Redesigning a small helical binder for a TACK-group ferredoxin, one variant at a time

The target is a ferredoxin from the TACK group; the sequence shown may be one domain of it.

Target sequence: MAISVDIKACSGCGTCELVCALKHFGVHNPRKSAIRIMPPTSDRPWNVPVVCRQCAKPKCAEECPVNAIYKAEGGVVLVDQESCIGCRACAEACPFGAIFFHPEVLSPIKCDLCGGEPECVKWCPTGALSLKNPLALGDEARQRTARAMTGVLR

Starting binder, a 76-residue minibinder: GNYYYYYYRKRDHFLKIIELFMKKLKMNEEESLDLVVKAFANGPKEFFKEAKDFLKQAKKLGDPEIDKAIKEFENQ

Here is the predicted structure of the unmutated complex.
């Protein structure tokens, strides 16, 4: 399970950032969101939603010195906040830049799929975000997901 | 081309008003979510229309803290 991004559908409204922060922290602060919209630049003239890809072999878990990050049943990558020491190694290890920190929060801010009902998907007004199960559709589904994410990075 | 810069700057100031409004009315999570979605979900162009409508409602509270935050938003 992972959040799938259709960059062509994203309006840049930032609703996903606000509902994510509200769900997890009770505030509308987009700096406490686990999904972030990277706005257009001169070299990249489109919006890019950046969110954890729930990797099959997560670098963040591999690099965690206290083994606070683990892949749970169903494939979601989770952080044990009681074990976390706040060292930020996971954020440096993530090849997609999808792990965030905030000065008021000791542990990493990373998408946990909201326990299977992601608020960012529910409230996305254009349908740019969706919950996909890459393993349910086999290799073809994984290949489609990888090709779409290649387009996002370009 | 800095429309998104202007939009996100205004959003940041508007969120201060929303936060005060929610606190003063003791809104629950569902009510707070409805307010946030209505304000932002229709995109940057519709935001300014929705913000105007919300600010009219927020002014009816007559709260000095909210009124100050509204003036700060309008001066951005």
């Amino acid at each position: 399970m992972a959040i799938s991004v259709d960059i062509k559908a994203c309006s840049g409204c930032g609703t996903c950032e606000l509902v994510c922060a509200l769900k997890h922290f009770g505030v509308h602060n987009p700096r406490k969101s686990a999904i972030r919209i990277m706005p257009p630049t001169s070299d990249r003239p489109w919006n890019v939603p950046v969110v954890c890809r729930q990797c099959a072999k997560p670098k963040c878990a591999e690099e965690c010195p206290v083994n606070a990050i683990y892949k749970a049943e169903g494939g979601v990558v989770l952080v044990d906040q009681e074990s976390c020491i706040g060292c930020r190694a996971c954020a440096e290890a993530c090849p997609f830049g999808a792990i965030f920190f905030h000065p008021e929060v000791l542990s990493p801010i990373k998408c946990d799929l909201c326990g299977g009902e992601p608020e960012c998907v529910k409230w996305c007004p254009t349908g740019a975000l969706s919950l996909k199960n890459p393993l349910a559709l086999g290799d073809e589904a994984r290949q489609r997901t990888a090709r779409a994410m290649t387009g996002v990075l370009r | 081309g800095n429309y998104y810069y202007y939009y996100y700057r205004k959003r940041d100031h508007f969120l201060k008003i929303i936060e005060l409004f929610m606190k003063k009315l003791k809104m629950n999570e569902e009510e707070s979510l409805d307010l946030v979605v209505k304000a932002f979900a229709n995109g940057p162009k519709e935001f300014f229309k929705e913000a105007k409508d919300f600010l009219k409602q927020a002014k009816k509270l007559g709260d000095p803290e909210i009124d100050k935050a509204i003036k700060e938003f309008e001066n951005q």

Every structure and every binding outcome below is computed, not measured, so read each one as a model's prediction.

How does R11K, combined with L15I, E29D and F40Q, look for binding?
Prediction: Poor; binding deteriorates by a large margin, and the running best stays as the starting design. On helix 1, the binder's Arg11 forms a salt bridge with target Glu17 and packs against target Leu18 and Pro30, while Leu15 also rests on target Leu18. On helix 2, Phe40 covers that same leucine and Glu29 only grazes target Leu22. With all four replaced, the model finds no placement it trusts. Polar Gln40 may suit greasy Leu18 poorly, but the four changes can't be separated.

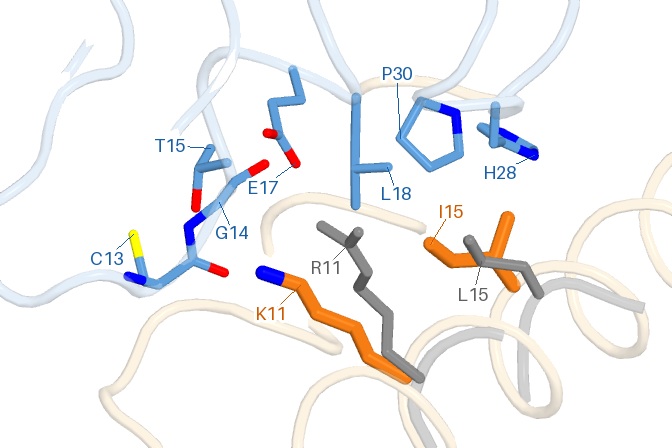
R11K and L15I laid onto the earlier design's pose, with the old side chains gray, the new ones orange and target residues including Glu17, Leu18 and Pro30 blue. Only one of the repeated predictions is pictured each time, with dashes for its possible hydrogen bonds; only those that persist from model to model count as bonds in the text.

Does L15R cost us anything in binding to the target?
Prediction: Yes, much of the binding is lost, and the running best is unchanged. This is a single replacement, so the effect belongs to position 15, in the middle of helix 1. Leu15 packs on target Leu18 in the running best; with arginine there, the predicted complex loses its defined arrangement. A likely reason is that a long, charged side chain is a poor partner for a hydrophobic leucine.

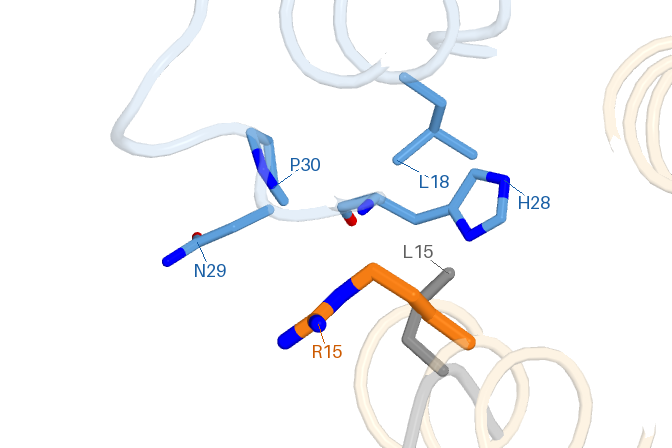
L15R on helix 1, shown with target Leu18, His28, Asn29 and Pro30.

Should I expect L15Y to boost binding?
Prediction: No, expect a steep decline; the running best is kept. The position is the same, but the newcomer is aromatic and uncharged. The contact between the binder's Leu15 and target Leu18 again gives way to a model with no dependable pose. Tyrosine is much bulkier than leucine, so it may simply be too large for the space beside target Leu18.

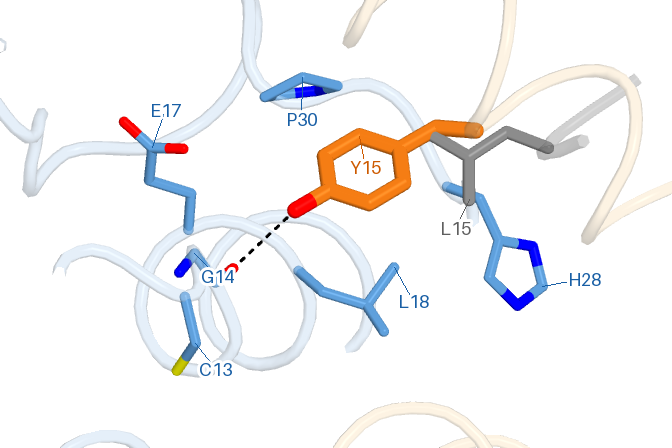
L15Y on helix 1, shown with target residues including Glu17, Leu18, His28 and Pro30.

How does M22H look for binding?
Prediction: Unremarkable, with binding about the same, so the running best keeps its methionine. Met22 sits further along helix 1 and packs on target His28. His22 makes no lasting contact with the target in the model, yet the predicted ranking hardly moves. One inference is that this methionine contact contributes little in the starting design.

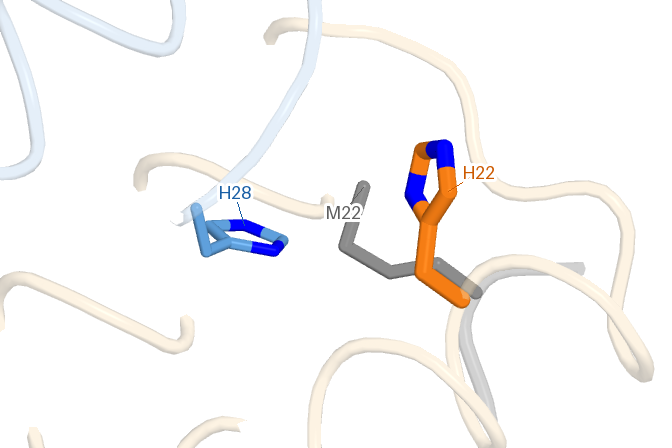
M22H on helix 1, shown with target His28.

Does Y4F, made together with E19A, S32D and V36Y, cost us anything in binding to the target?
Prediction: Yes, a great deal of binding is lost, and the running best stands. Tyr4, near the start of helix 1, packs on target Pro40. Val36, on helix 2, packs on target Leu18 and His28, and Ser32 lightly brushes His28. Glu19 has no steady target contact here. The variant has no reliable modelled interface. Tyrosine at position 36 is far larger than valine and might crowd the surface, though any of the four could be responsible.

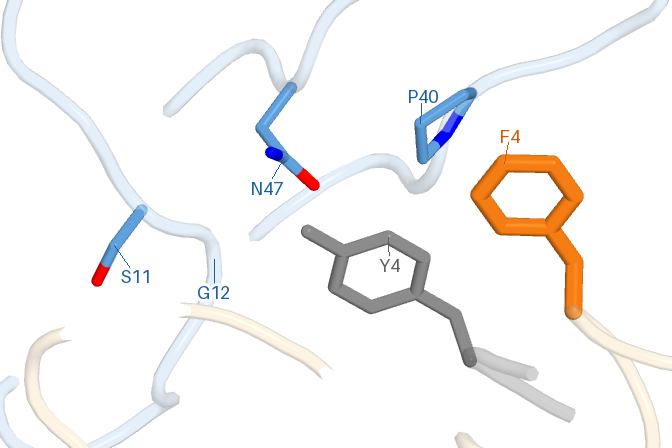
Y4F on helix 1, shown with target Ser11, Gly12, Pro40 and Asn47.

Should I expect I18L to boost binding?
Prediction: Yes, a boost is likely, and I18L is carried forward into the running best. Position 18 is on helix 1, and neither the old isoleucine nor the new leucine holds a steady contact with the target. The differences lie elsewhere: the binder's Val37 now packs on target Thr15 and its Pro44 on target Ser11, while Ala41 gives up target Pro125. The two side chains are equally large and equally greasy, so the benefit is probably indirect, and the contacts don't fully explain it.

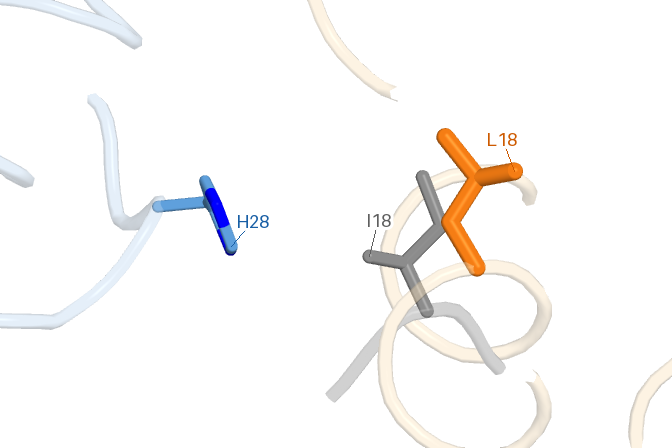
I18L on helix 1, shown with target His28.

How does L15Y look for binding now that the binder carries Leu18?
Prediction: Poor; binding again deteriorates sharply, and the running best doesn't change. Leu15 still packs on target Leu18 before the replacement, and afterwards the model can't commit to an interface. The new neighbor at binder position 18 doesn't make tyrosine acceptable. The extra bulk of the aromatic side chain remains the simplest inference.

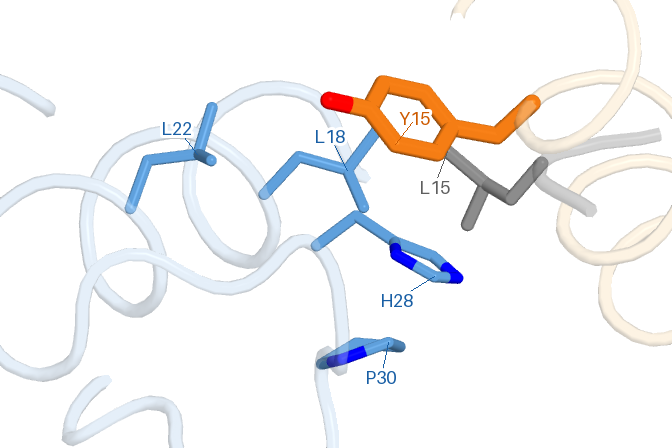
L15Y in the updated binder, shown with target Leu18, Leu22, His28 and Pro30.

Does Y5W, alongside Y8L, M22N and A41Y, cost us anything in binding to the target?
Prediction: Yes, a large loss; the running best is retained. The binder's Tyr8, on helix 1, hydrogen-bonds to the backbone of target Gly12 and packs on target Ile37 and Pro39. Met22 packs on target His28, Ala41 in the loop after helix 2 just touches target Thr15 and Pro125, and Tyr5 has no steady contact. No credible pose survives the four changes. Leucine can't make tyrosine's side-chain hydrogen bond, which may contribute, but the blame can't be assigned.

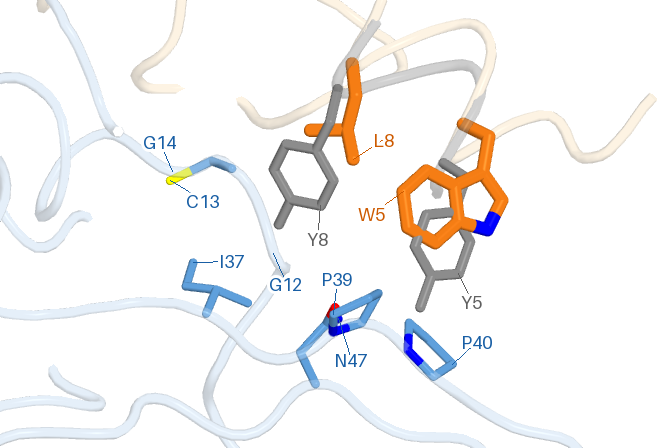
Y5W and Y8L on helix 1, shown with target residues including Gly12, Ile37, Pro39 and Pro40.

Should I expect G1A, R11Q, F40L and P44A, made together, to boost binding?
Prediction: No, expect a severe decline, with the running best left alone. Gly1 touches nothing on the target. Arg11 holds its salt bridge to target Glu17, Phe40 packs on target Leu18, and Pro44, on helix 3, packs on target Ser11, Gly12 and Cys13. After the replacements the predicted binding mode is no longer defined. Glutamine has no charge to offer Glu17, a plausible part of the problem, but this variant doesn't isolate it.

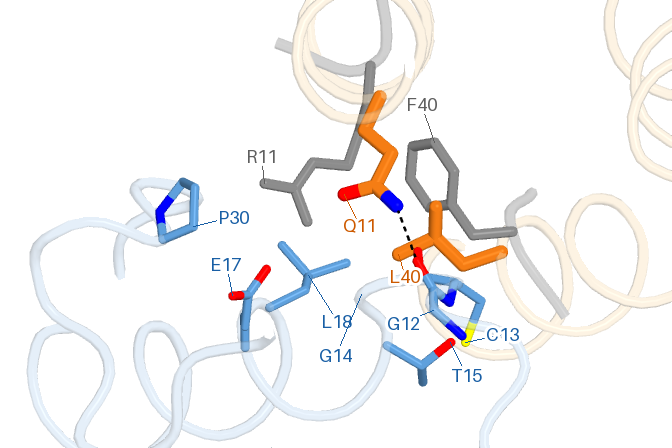
R11Q and F40L, shown with target residues including Gly12, Cys13, Glu17, Leu18 and Pro30.

How does M22H look for binding when Leu18 is already in place?
Prediction: Poor; binding deteriorates, though not drastically, and methionine stays in the running best. This time His22 does keep packing on target His28. Elsewhere Tyr4 gains a hydrogen bond to the backbone of target Ser11 and Leu15 reaches target Pro30, but Val37 lets go of target Thr15, and Pro44 of target Ser11 and Gly12. Those losses may outweigh the gains; the contact at position 22 itself doesn't account for the drop.

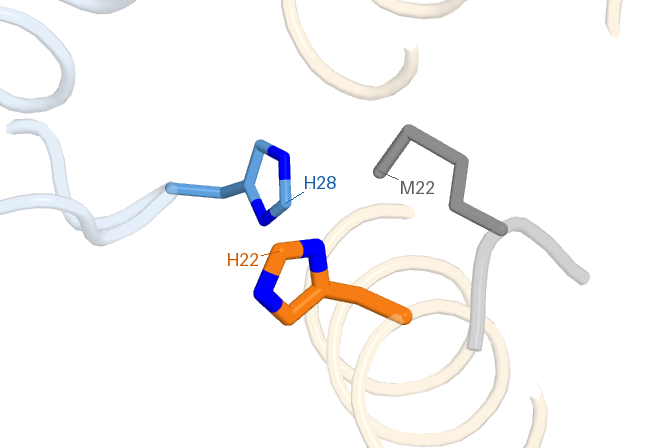
M22H in the updated binder, shown with target His28.

Does the set D12Q, E29L, L33M and V37M cost us anything in binding to the target?
Prediction: No, it gains binding, and by a wide margin; all four replacements join the running best. On helix 2, Leu29 now packs on target Leu22 and Lys23, Met33 adds target Val19 to Leu22 and Trp123, and Met37 adds target Pro125 to Thr15 and Trp123. Gln12, on helix 1, drops a faint touch on target Pro30. The binder also shifts: Glu19 hydrogen-bonds to the backbone of target His28 and Glu30 forms a salt bridge with target Lys122, while Tyr7 loses target Cys13 and Tyr8 its hydrogen bond to Gly12. More hydrophobic surface on helix 2 probably helps, but no single replacement can claim the credit.

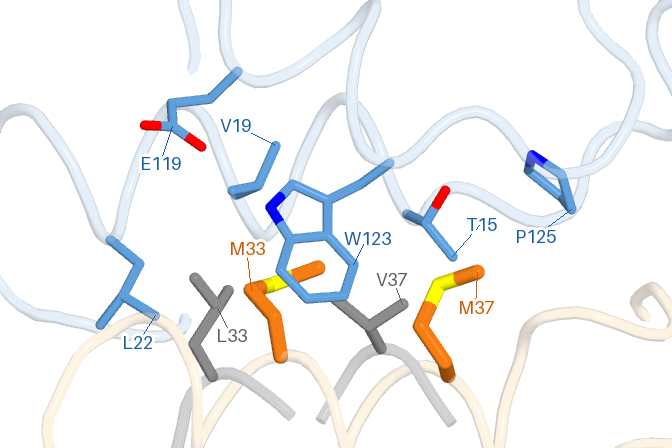
L33M and V37M on helix 2, shown with target residues including Thr15, Val19, Leu22, Trp123 and Pro125.

Should I expect M37L, with F40E, A41Q and F48L, to boost binding?
Prediction: No, expect a heavy decline; the running best remains in place. Met37 packs on target Thr15, Trp123 and Pro125, Phe40 on target Leu18, and Ala41 on target Pro125, whereas Phe48 on helix 3 has no steady contact. The altered binder has no convincing pose. Glutamate at position 40 would set a charge against hydrophobic Leu18, a likely handicap, though the other three replacements blur the picture.

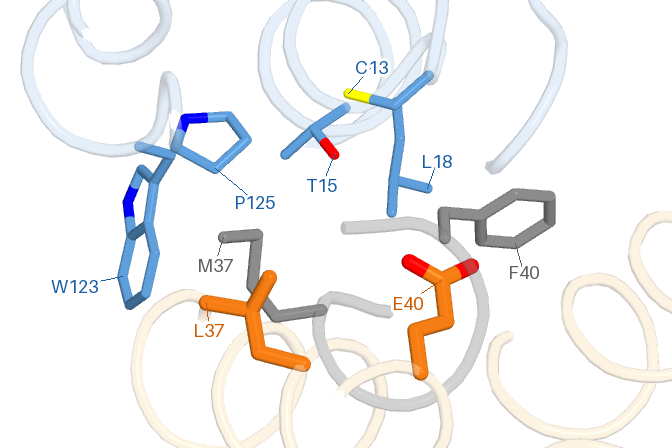
M37L and F40E on helix 2, shown with target residues including Thr15, Leu18, Trp123 and Pro125.

How does E19D look for binding?
Prediction: Promising; binding improves, and Asp19 enters the running best. On helix 1, Glu19 packs on target Val27 and hydrogen-bonds to both the backbone and the side chain of target His28. Asp19 keeps all of that and packs on His28 as well. Nearby, Leu15 also reaches His28, and Leu29 picks up target Glu119. Aspartate has the same charge on a shorter side chain, which may allow a closer fit here.

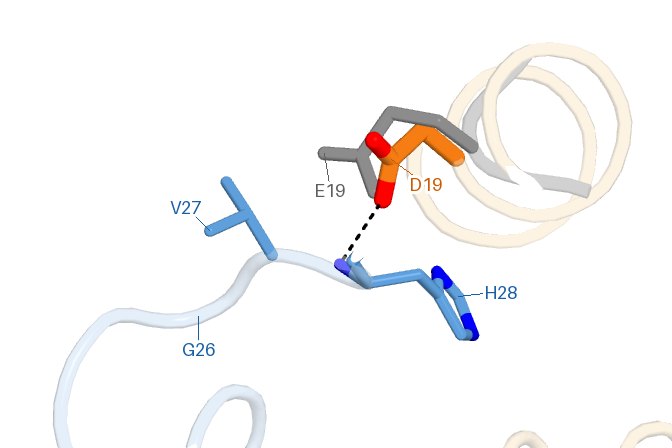
E19D on helix 1, shown with target Gly26, Val27 and His28.

Does D19N, in company with M22V, M33E and P44D, cost us anything in binding to the target?
Prediction: Yes, binding is largely lost, and the running best holds. Asp19 has its hydrogen bonds to target His28, Met22 packs on target Leu22 and His28, Met33 on target Val19, Leu22 and Trp123, and Pro44 on target Gly12. None of these is reproduced with confidence. Putting a charged glutamate among Val19, Leu22 and Trp123 looks unfavorable, but it is only one suspect of four.

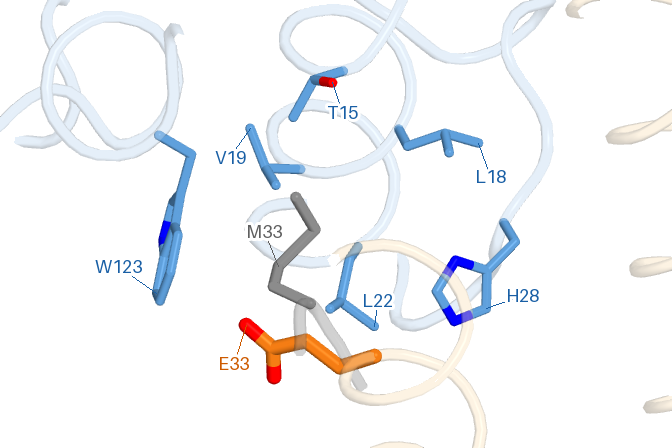
M33E on helix 2, shown with target residues including Val19, Leu22, His28 and Trp123.

Should I expect R11M plus E30Q, S32W and V36Y to boost binding?
Prediction: No, expect a marked decline, so nothing is carried forward. Two salt bridges are at stake: Arg11 with target Glu17, and Glu30 with target Lys122. Glu30 also packs on target Trp123, Val36 packs on target Leu18, and Ser32 skims target Leu22 and His28. The modelled interface falls apart. Methionine and glutamine are both uncharged, so neither salt bridge could re-form, a reasonable partial explanation alongside two much bulkier side chains.

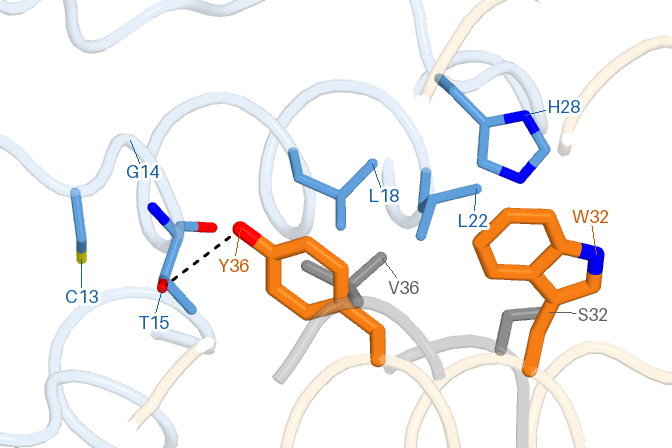
S32W and V36Y on helix 2, shown with target residues including Thr15, Leu18, Leu22 and His28.

How does D34M look for binding?
Prediction: Poor; binding deteriorates to a moderate degree, and Asp34 stays. This helix 2 residue has only a marginal touch on target Trp123, and Met34 has no steady contact at all. Leu29 also loses its packing on target Glu119. That small loss fits the direction of the change, but the contacts give no clear reason why methionine should be worse here.

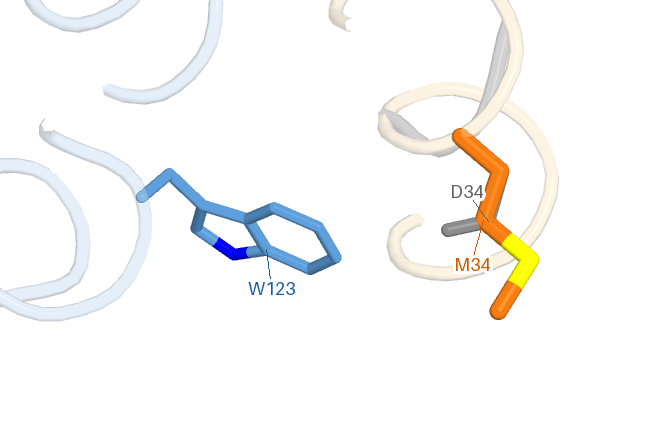
D34M on helix 2, shown with target Trp123.

Does R11N cost us anything in binding to the target?
Prediction: Yes, some binding is lost, and the running best keeps its arginine. Asn11 has no steady target contact, so the salt bridge with target Glu17 is gone. There are compensations: Arg9 hydrogen-bonds to the backbone of target Gly12, Ser32 to target His28, and Leu29 packs on target Val19. Against them, Tyr4 leaves target Pro40, Tyr8 leaves Pro39 and Pro44 leaves Gly12. Asparagine is short and uncharged, so it can't replace the arginine's pairing with Glu17.

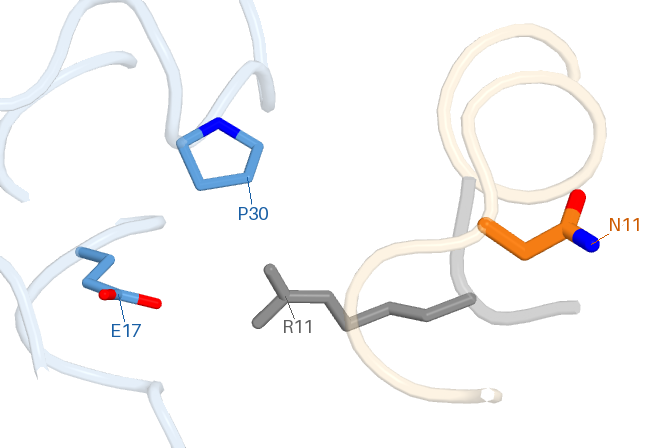
R11N on helix 1, shown with target Glu17 and Pro30.

Should I expect Y8T, joined by L29Y, E30F and A41Q, to boost binding?
Prediction: No, expect a pronounced decline, with the running best intact. Tyr8 packs on target Pro39, Leu29 on target Leu22, Lys23 and Glu119, and Ala41 on target Pro125. Glu30 pairs with target Lys122 and packs on Trp123. The model offers no firm pose for the replacement set. Phenylalanine can't form a salt bridge with Lys122, one probable weakness among several.

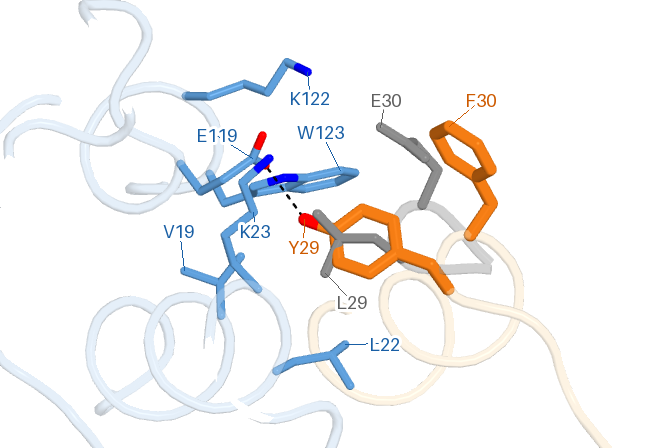
L29Y and E30F on helix 2, shown with target residues including Leu22, Lys23, Glu119, Lys122 and Trp123.

How does F40L look for binding?
Prediction: Poor; binding deteriorates badly, and Phe40 is kept. Here the replacement stands alone. Phe40 packs on target Leu18 at the end of helix 2, while Leu40 makes only fleeting contact with target Cys13, Thr15 and Leu18. Leu29 gains target Val19, but Tyr4 and Tyr8 lose target Pro40 and Pro39, and Arg11 loses its salt bridge to Glu17. Leucine is smaller and not aromatic, so it probably leaves target Leu18 less well covered.

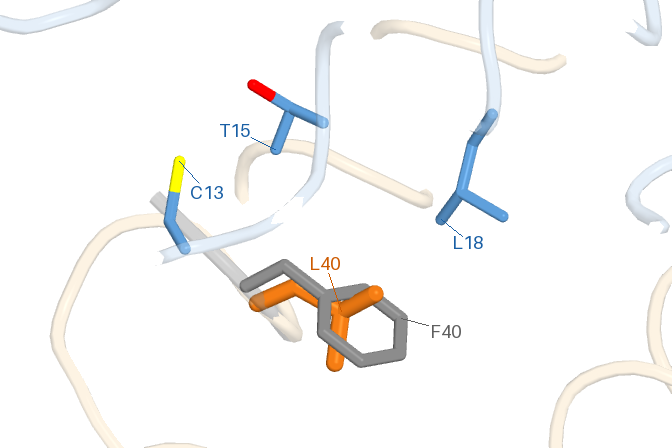
F40L on helix 2, shown with target Cys13, Thr15 and Leu18.

The best design overall is therefore the one carrying D12Q, I18L, E19D, E29L, L33M and V37M, predicted to bind far better than the starting binder.

Final binder: GNYYYYYYRKRQHFLKILDLFMKKLKMNLEESMDLVMKAFANGPKEFFKEAKDFLKQAKKLGDPEIDKAIKEFENQ

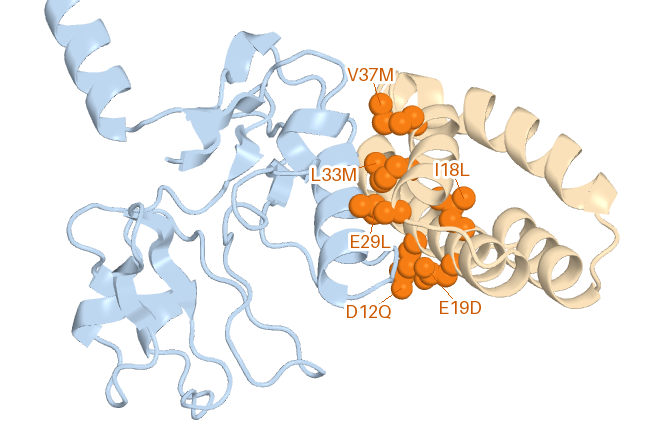
The whole final complex, with the target pale blue, the binder pale orange and the side chains that differ from the start as orange spheres.

What does this target want from a binder? The predictions favor a hydrophobic core around target Leu18, framed by well-placed charges. Leucine at binder position 15 is the safest choice: arginine and tyrosine each fail there on their own. Phenylalanine at 40 matters too, since even leucine is costly. Arginine at 11 suits target Glu17, and losing its charge to asparagine weakens predicted binding; lysine was tried only in a group, so it remains open.

Along helix 2, leucine at 29 and methionine at 33 and 37 give target Leu22 and Trp123 hydrophobic company, though they arrived together with D12Q and can't be ranked individually. Glutamate at 30 complements target Lys122, but its replacements were also tested only in groups. At 19, a short acidic side chain suits target His28 better than a longer one. Keep methionine at 22, where histidine is neutral at best, and aspartate at 34, where methionine does harm.

Avoid bulk or charge at 15, and be wary of polar or charged residues facing target Leu18, Leu22 and Trp123. The evidence at Tyr4, Tyr8, Val36, Ala41 and Pro44 comes only from combined changes, so leaving them alone is caution rather than a proven rule. Finally, I18L shows that a residue without steady target contact can still matter to the prediction.